# An antibody Fv against a bacterial copper chaperone

The surface that the binder covered on this bacterial copper chaperone consisted mainly of one helix, charged at one end and rich in alanine toward the other, together with the edge of a neighboring helix. The binder was an antibody Fv of 223 residues.

Target sequence: MEQIKMRINGMHCGKCVSSVETVLKAMPGVEVEKVEQGEAVIRRDPQAAPDEVIRDALAARGFDLVRSGG

Starting design: VH: EVQLVESGGGLVQPKGSLKLSCAASGFTFSDSRMNWVRQAPGKGLEWVARITSKSSNYVTYYADSVKDRFTISRDDSQSMLYLQMNNLKTEDTAMYYCVRGIMSYWGQGTSVTVSS VL: DIQMTQSPASLSASVGETVTITCRASGNIYGKLAWFQQKQGKSPQLLVYNANLLADGVPSRFSGSGSGTQYSLKINSLQPEDFGSYYCQHFSPSSGTFGGGTKLEIK

Predicted starting complex, target first:
């Protein structure tokens, strides 16, 4: 598991934060450390949850993963 | 807004070839995995092929029904997805959809008819 | 390859009813299942992904459930706009097998 920080567009309110948190917590290989407006910090297994898989899961709920990195 | 616009469909004879295109906009194309899905007239949906993102090294996957006959490819500089279809059969007759990611965004489709 | 068996193939129901559509996988798919709605003459639209997550803009009367090999889509209090075809899909990194579909019609 490695820690990454993500910038996420579309996450502007408490309901949006909860929605992003719900998506991330449902993903195999992802542990959520912090979700705030515009930002999430997670630990992830890069084989189970590469950036493209996380991006697709967020995009299906209307959120855009702009930037990620550890 | 995400937009996916397919083109290149048409009438083709069995054993012929056809290349489909999909123009993408409204998202960073190189970061997304992309798919082709088809639907024969009056039938259900059939996944055809997938290509992964640039960061995942553009790995390709195919349904058994099209393996070795179809080739999925992409041009990230032009935000284009392609499907090269060779040795076409009448059972390849379908509407072909360009589809982003986990199938969250679909194009309008382009129609392919394989007939003598 | 994982095969998806969707049932029923056809379903008649009235507005206001609650219906359930099921999908069975030939092996464990670990919740990697999506549901789609297709209205006649239109492209499919994603309703549910990862078994139970609603896609953007999907009404809360839709819900997905299941694990292992058995999955369901439930539509509470049917509306006129809900009639059409429904498909399940197993999606994995290397494949994307659809079920055979369910046509939901007005009784």
């Amino acid at each position: 598991m490695e820690q990454i920080k993500m910038r996420i567009n579309g996450m502007h309110c408490g309901k949006c934060v909860s929605s992003v948190e719900t998506v991330l917590k449902a993903m195999p290989g992802v542990e959520v450390e912090k979700v705030e407006q515009g930002e999430a910090v997670i630990r992830r297994d890069p084989q189970a949850a590469p950036d493209e898989v996380i991006r697709d899961a967020l995009a299906a709920r209307g959120f855009d993963l702009v930037r990620s990195g550890g | 807004e995400v937009q996916l616009v397919e083109s290149g469909g048409g009438l083709v004879q069995p054993k012929g070839s056809l290349k489909l295109s999909c123009a993408a906009s409204g998202f960073t194309f190189s970061d997304s995995r992309m798919n082709w899905v088809r639907q024969a007239p009056g039938k259900g949906l059939e996944w055809v092929a997938r290509i992964t993102s640039k960061s995942s090294n553009y790995v390709t996957y195919y349904a058994d029904s099209v393996k070795d006959r179809f080739t999925i490819s992409r041009d990230d500089s032009q935000s284009m997805l392609y499907l090269q279809m060779n040795n076409l059969k009448t059972e390849d007759t379908a509407m072909y959809y360009c589809v982003r990611g986990i199938m969250s965004y679909w194009g309008q489709g382009t129609s392919v008819t394989v007939s003598s | 390859d994982i095969q998806m068996t969707q049932s029923p193939a056809s379903l008649s129901a009235s507005v206001g009813e609650t219906v359930t559509i099921t999908c069975r996988a030939s092996g464990n798919i670990y919740g990697k299942l999506a549901w789609f709605q297709q209205k006649q003459g239109k492209s499919p639209q994603l309703l549910v992904y990862n078994a139970n997550l609603l896609a953007d803009g999907v009404p809360s009367r839709f819900s997905g459930s299941g694990s292992g090999t058995q999955y369901s889509l439930k539509i509470n209090s049917l509306q006129p706009e809900d009639f059409g075809s429904y498909y399940c899909q197993h999606f994995s990194p290397s494949s994307g097998t659809f079920g055979g579909g369910t046509k939901l019609e007005i009784k």

The prefixes H: and L: mark the binder's heavy and light chains, and unprefixed residues belong to the target. Numbering runs sequentially along each chain. All structures and binding outcomes here were predictions, with no measurements behind them. Each design made one swap in the current lead, initially the starting design, and was compared with that lead.

## Design 1: H:Gly101Arg

Note on H:Gly101Arg: predicted binding went down sharply. The glycine in CDR-H3 had only grazed Asp56, and the variant could not be placed reliably on the target. Although arginine can pair with aspartate, there may have been too little room for it, or the loop may have needed glycine's flexibility.

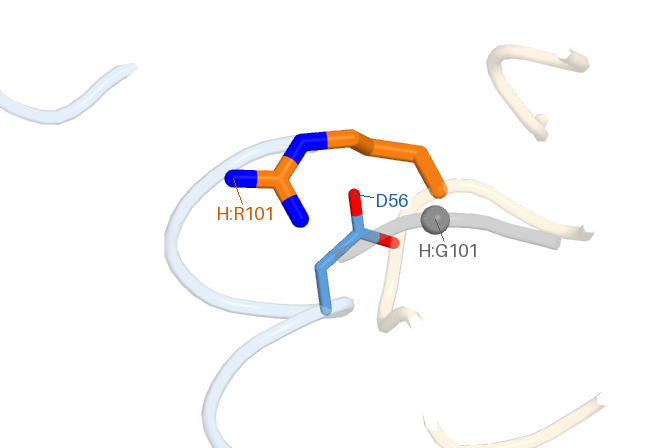
H:Gly101Arg near Asp56, overlaid on the lead's pose, with the old side chain in gray, the new one in orange and target residues in blue. In every panel, a dashed line is a polar contact in that particular model; the text counts only contacts that most of the models share.

## Design 2: H:Arg33Tyr

What happened to predicted binding with H:Arg33Tyr was that it fell steeply. This CDR-H1 arginine had lain against Glu52 and formed a salt bridge with Asp56. The variant's pose was uncertain, but a neutral ring probably made a poor substitute for a positive charge beside two acids.

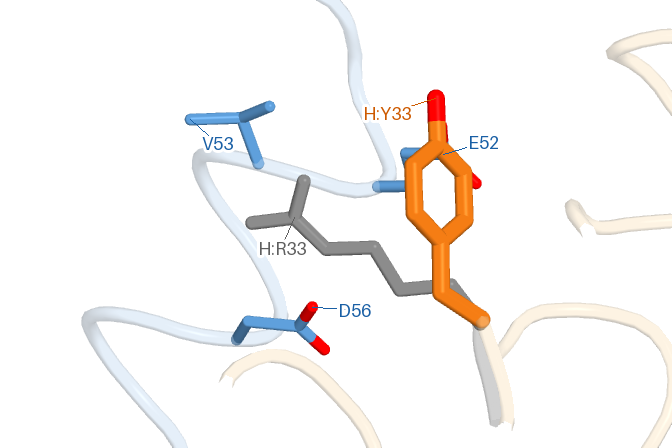
H:Arg33Tyr overlaid on the lead's pose, with Glu52, Val53 and Asp56.

## Design 3: L:Asp56Ser

All told, the L:Asp56Ser variant was predicted to bind much more weakly, and it had no dependable pose. The CDR-L2 aspartate had rested against Arg61 and Gly62, with a hydrogen bond between its backbone and that of Ala60. Serine could in principle keep that bond, but perhaps offered too little surface for packing.

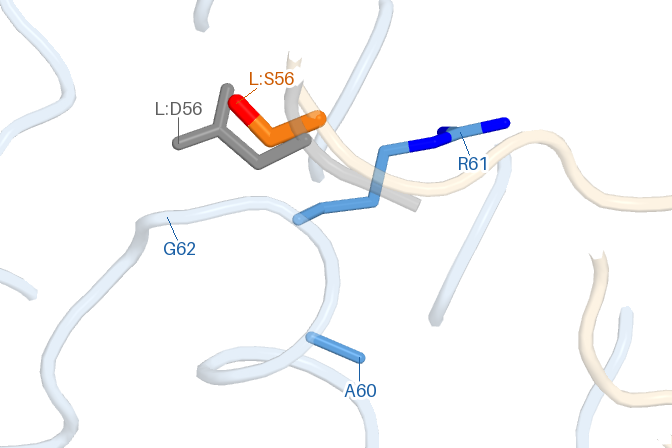
L:Asp56Ser overlaid on the lead's pose, with Ala60, Arg61 and Gly62.

## Design 4: H:Asp31Asn

With H:Asp31Asn, predicted binding dropped a long way. The CDR-H1 aspartate had engaged Arg55 through packing, a backbone hydrogen bond and a salt bridge. Asparagine keeps the size but removes the charge, which suggested that the charge mattered, although no trustworthy pose emerged to confirm it.

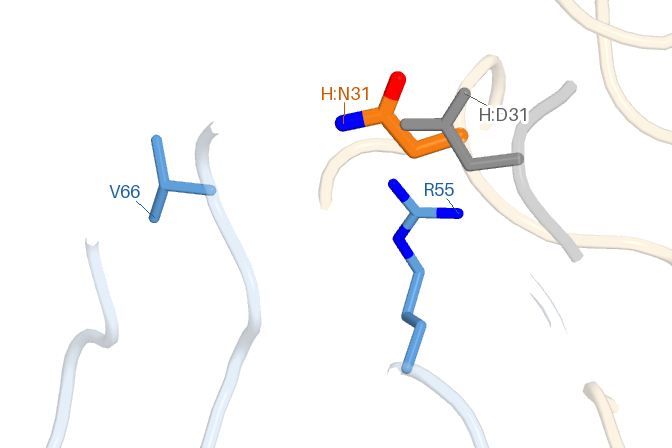
H:Asp31Asn, shown with Arg55 and Val66.

## Design 5: H:Arg33His

What H:Arg33His did to predicted binding was to lower it greatly, leaving the pose unresolved. Histidine is shorter than arginine and mostly uncharged at neutral pH. Like tyrosine, it was probably unable to replace the salt bridge to Asp56.

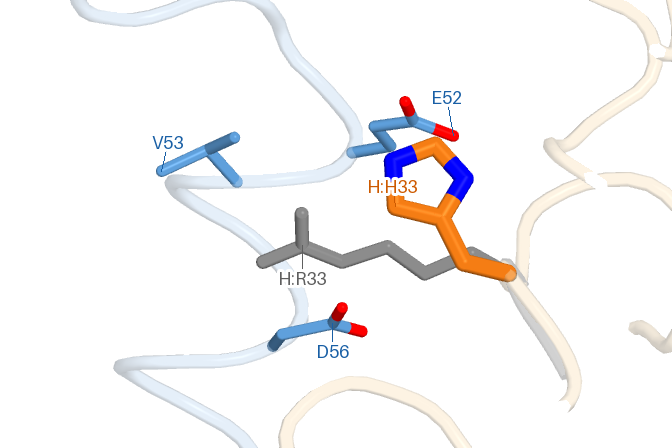
H:Arg33His overlaid on the lead's pose, with Glu52, Val53 and Asp56.

## Design 6: H:Ser53Val

Overall, the H:Ser53Val variant was expected to bind far more weakly. The CDR-H2 serine had fitted against Glu52, hydrogen bonding to it through both backbone and side chain. Valine's contacts could not be established, but it lacks a hydroxyl and would presumably have crowded the carboxylate with nonpolar groups.

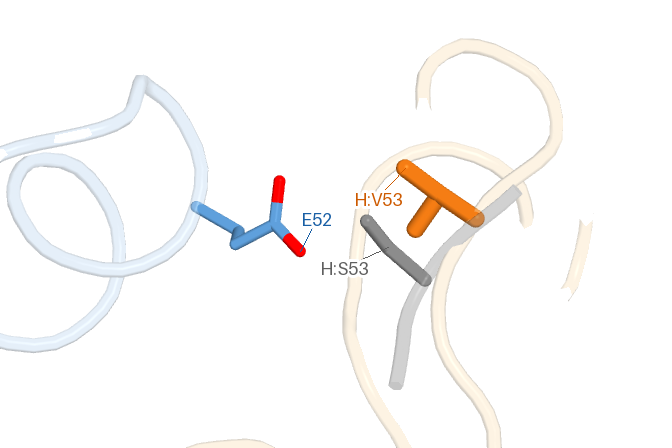
H:Ser53Val, shown with Glu52.

## Design 7: H:Ser56Asp

Note on H:Ser56Asp: modelled binding declined steeply, and no clear pose was found. This second CDR-H2 serine had also made a hydrogen bond to Glu52. Aspartate would replace a donor with a negative charge, so repulsion between the two acids was a likely cause.

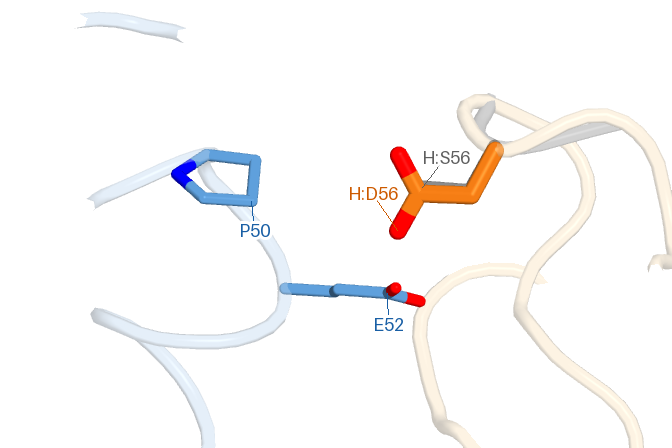
H:Ser56Asp overlaid on the lead's pose, with Pro50 and Glu52.

## Design 8: L:Asp56Tyr

What happened with L:Asp56Tyr was that predicted binding went down, though less drastically than with serine. Tyrosine offered more surface than the aspartate that had lain against Arg61 and Gly62, yet its placement remained doubtful. A large, rigid ring may have fitted poorly at the end of the helix.

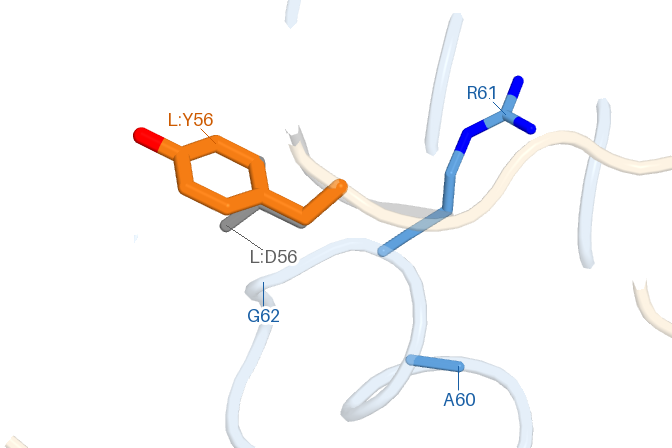
L:Asp56Tyr, shown with Ala60, Arg61 and Gly62.

## Design 9: L:Leu53Met

All told, the L:Leu53Met variant was predicted to bind much less well. The CDR-L2 leucine had touched Ala26 on the neighboring helix. Methionine is also hydrophobic, and without a reliable pose the contacts did not explain so large a loss. Leucine's compact, branched shape may have mattered.

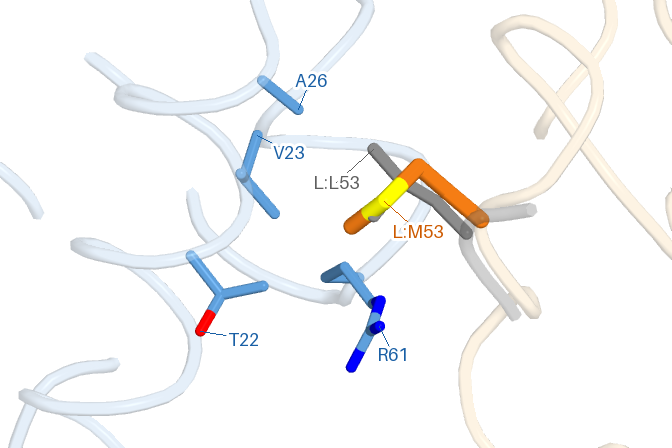
L:Leu53Met, shown with Thr22, Val23, Ala26 and Arg61.

## Design 10: H:Asp31Ala

With H:Asp31Ala, predicted binding went down, and the pose was uncertain. Alanine, like asparagine, could not form the aspartate's salt bridge to Arg55. The contacts left it unexplained why this more drastic change cost less.

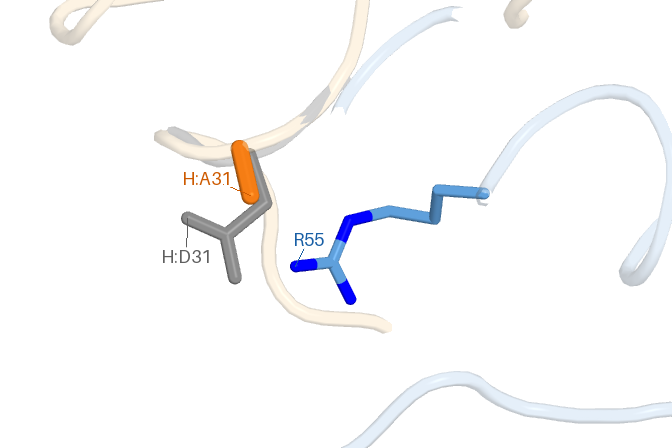
H:Asp31Ala, shown with Arg55.

## Design 11: H:Ile102Pro

What H:Ile102Pro did to computed binding was to reduce it severely. The CDR-H3 isoleucine had sat against Asp56 and Ala60, one turn apart on the main helix, whereas the variant found no convincing position. Proline shortens the side chain, restricts the backbone and removes its amide hydrogen, any of which could have spoiled the fit.

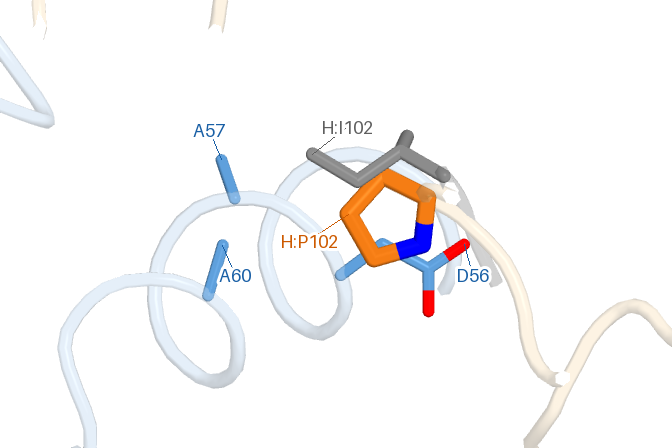
H:Ile102Pro overlaid on the lead's pose, with Asp56, Ala57 and Ala60.

## Design 12: H:Asp31Ser

Overall, the H:Asp31Ser variant was expected to bind far more weakly, again without a credible pose. Serine's hydroxyl can form hydrogen bonds but supplies no charge to pair with Arg55. Three neutral replacements had now lost ground, suggesting that the starting design benefited from an acid here.

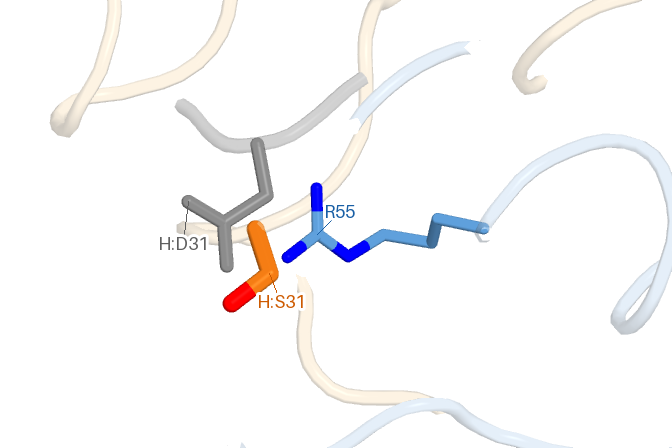
H:Asp31Ser, shown with Arg55.

## Design 13: H:Ile102Tyr

Note on H:Ile102Tyr: predicted binding fell sharply, and the variant's position could not be settled. Tyrosine may have been too bulky for the space that isoleucine filled against Asp56 and Ala60. Together with the proline result, this suggested a need for a medium-sized aliphatic side chain.

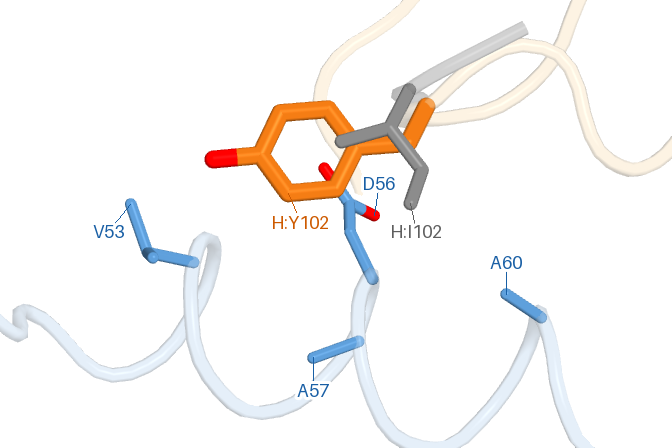
H:Ile102Tyr, shown with Val53, Asp56, Ala57 and Ala60.

## Design 14: H:Ser32Tyr

What happened to predicted binding with H:Ser32Tyr was that it went up. The CDR-H1 serine had made no consistent contact with the target, whereas tyrosine packed against Arg55. An aromatic ring suits arginine's long chain and flat, charged tip, so this added surface plausibly explained the gain.

Elsewhere, H:Arg33 gained contact with Val53 and L:Leu53 with Val23, while H:Tyr105 lost its hydrogen bond to the Ala59 backbone. This design became the current lead, and later designs retained the swap.

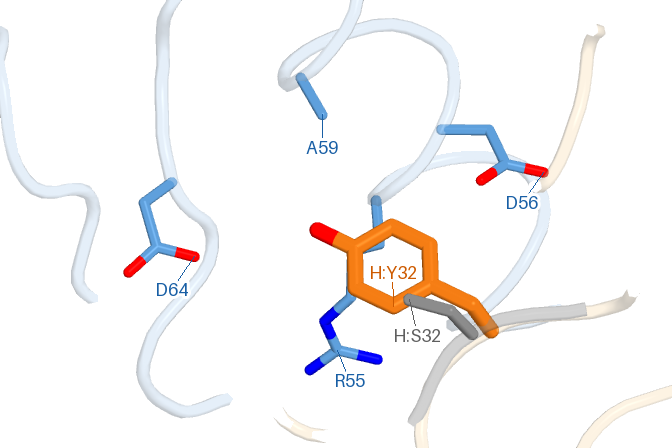
H:Ser32Tyr, shown with Arg55, Asp56, Ala59 and Asp64.

## Design 15: L:Asp56Leu

All told, the L:Asp56Leu variant was predicted to bind more strongly. Leucine kept the backbone hydrogen bond with Ala60 and the packing against Arg61, but gave up the contact with Gly62. Across the interface, the H:Ile102 backbone gained a hydrogen bond to the target's Asp56.

A negative charge was therefore not required here. Leucine may have matched the nonpolar part of Arg61 better than small serine or bulky tyrosine, although those were tested before H:Ser32Tyr was present. This design became the current lead, carrying both swaps forward.

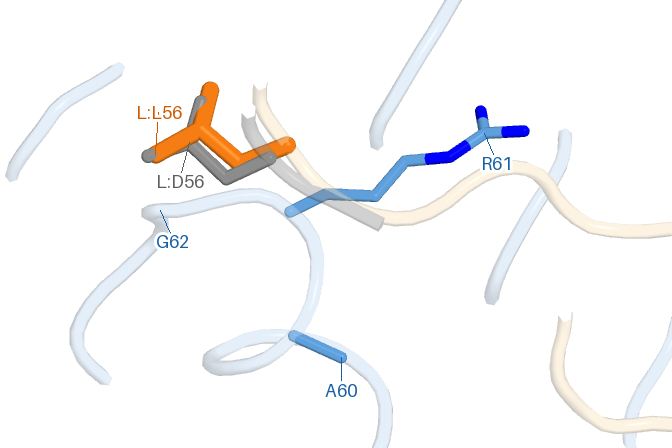
L:Asp56Leu, shown with Ala60, Arg61 and Gly62.

## Design 16: H:Arg100Trp

With H:Arg100Trp, predicted binding dropped steeply, and no reliable pose remained. The arginine at the base of CDR-H3 had merely brushed Ala59, too slight a contact to explain the loss. Tryptophan may instead have disturbed the shape of the loop.

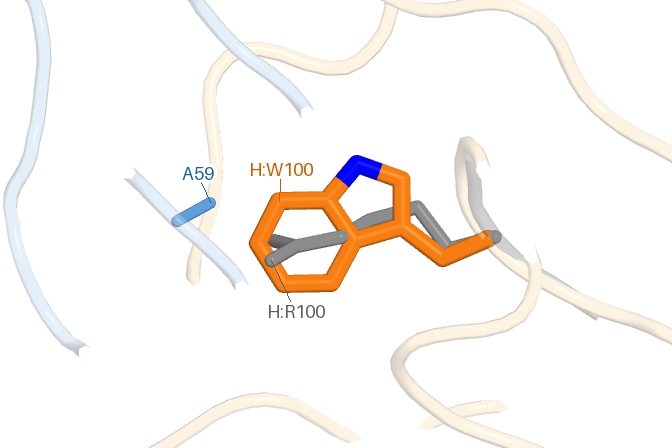
H:Arg100Trp overlaid on the lead's pose, with Ala59.

## Design 17: L:Leu53Trp

What L:Leu53Trp did to modelled binding was to weaken it greatly. In the current lead, leucine lay against Val23 and Arg61, and tryptophan kept both contacts while also reaching Ala26. However, H:Arg33 lost its contact with Val53, and H:Ile102 lost its backbone hydrogen bond to Asp56. The larger ring may have shifted the whole Fv, gaining local contact at the heavy chain's expense.

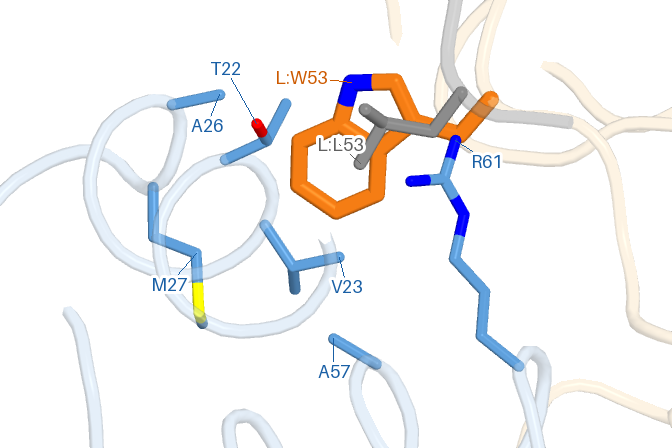
L:Leu53Trp, shown with Thr22, Val23, Ala26, Met27, Ala57 and Arg61.

## Design 18: L:Pro93Gly

Overall, the L:Pro93Gly variant was predicted to bind about as well as the current lead. Neither proline nor glycine at this CDR-L3 position made lasting contact with the target, which probably explained why the change mattered so little. The swap was not kept.

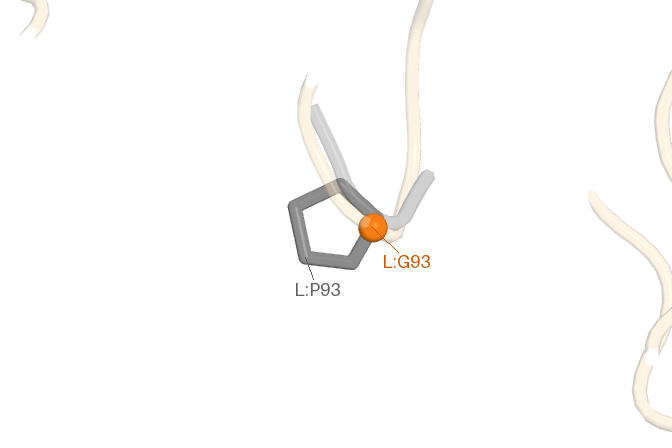
L:Pro93Gly, with no target residue near enough to be drawn.

## The final design

The best was design 15, which carried H:Ser32Tyr + L:Asp56Leu. It was predicted to bind far better than the starting design, although confidence in its modelled interface was only moderate.

Final sequence: VH: EVQLVESGGGLVQPKGSLKLSCAASGFTFSDYRMNWVRQAPGKGLEWVARITSKSSNYVTYYADSVKDRFTISRDDSQSMLYLQMNNLKTEDTAMYYCVRGIMSYWGQGTSVTVSS VL: DIQMTQSPASLSASVGETVTITCRASGNIYGKLAWFQQKQGKSPQLLVYNANLLALGVPSRFSGSGSGTQYSLKINSLQPEDFGSYYCQHFSPSSGTFGGGTKLEIK

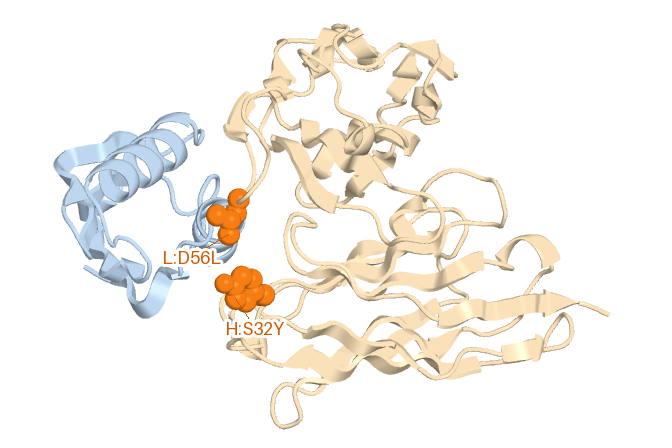
The whole final complex, with the target in pale blue, the binder in pale orange and the side chains that differ from the start as orange spheres.

## What this target wanted from a binder

At the charged end of the main helix, the predictions favored complementary partners: the hydroxyls of H:Ser53 and H:Ser56 for Glu52, and the positive charge of H:Arg33 for Asp56. Arg55 was best served by the aromatic ring of H:Tyr32 alongside H:Asp31. That aspartate outperformed its neutral replacements in the starting design, although the final model showed it packing against Arg55 without the salt bridge.

Toward the other end, the predictions favored medium-sized aliphatic side chains: H:Ile102 against Asp56 and Ala60, L:Leu53 against Val23 and Arg61, and L:Leu56 against Arg61. H:Ser104 and the framework residue L:Tyr49 also covered Ala60, and the L:Leu54 backbone hydrogen bonded to Arg61, but these positions were never varied.

The predictions argued against placing an acid or a nonpolar group where a serine met Glu52, removing the charge at H:Arg33, or putting large rings in place of those aliphatic residues. They also disfavored proline at H:Ile102, methionine at L:Leu53, serine at light-chain position 56, and bulkier residues at H:Arg100 or H:Gly101. Added bulk helped where a small residue had left target surface unused, provided that the main contacts across the interface survived.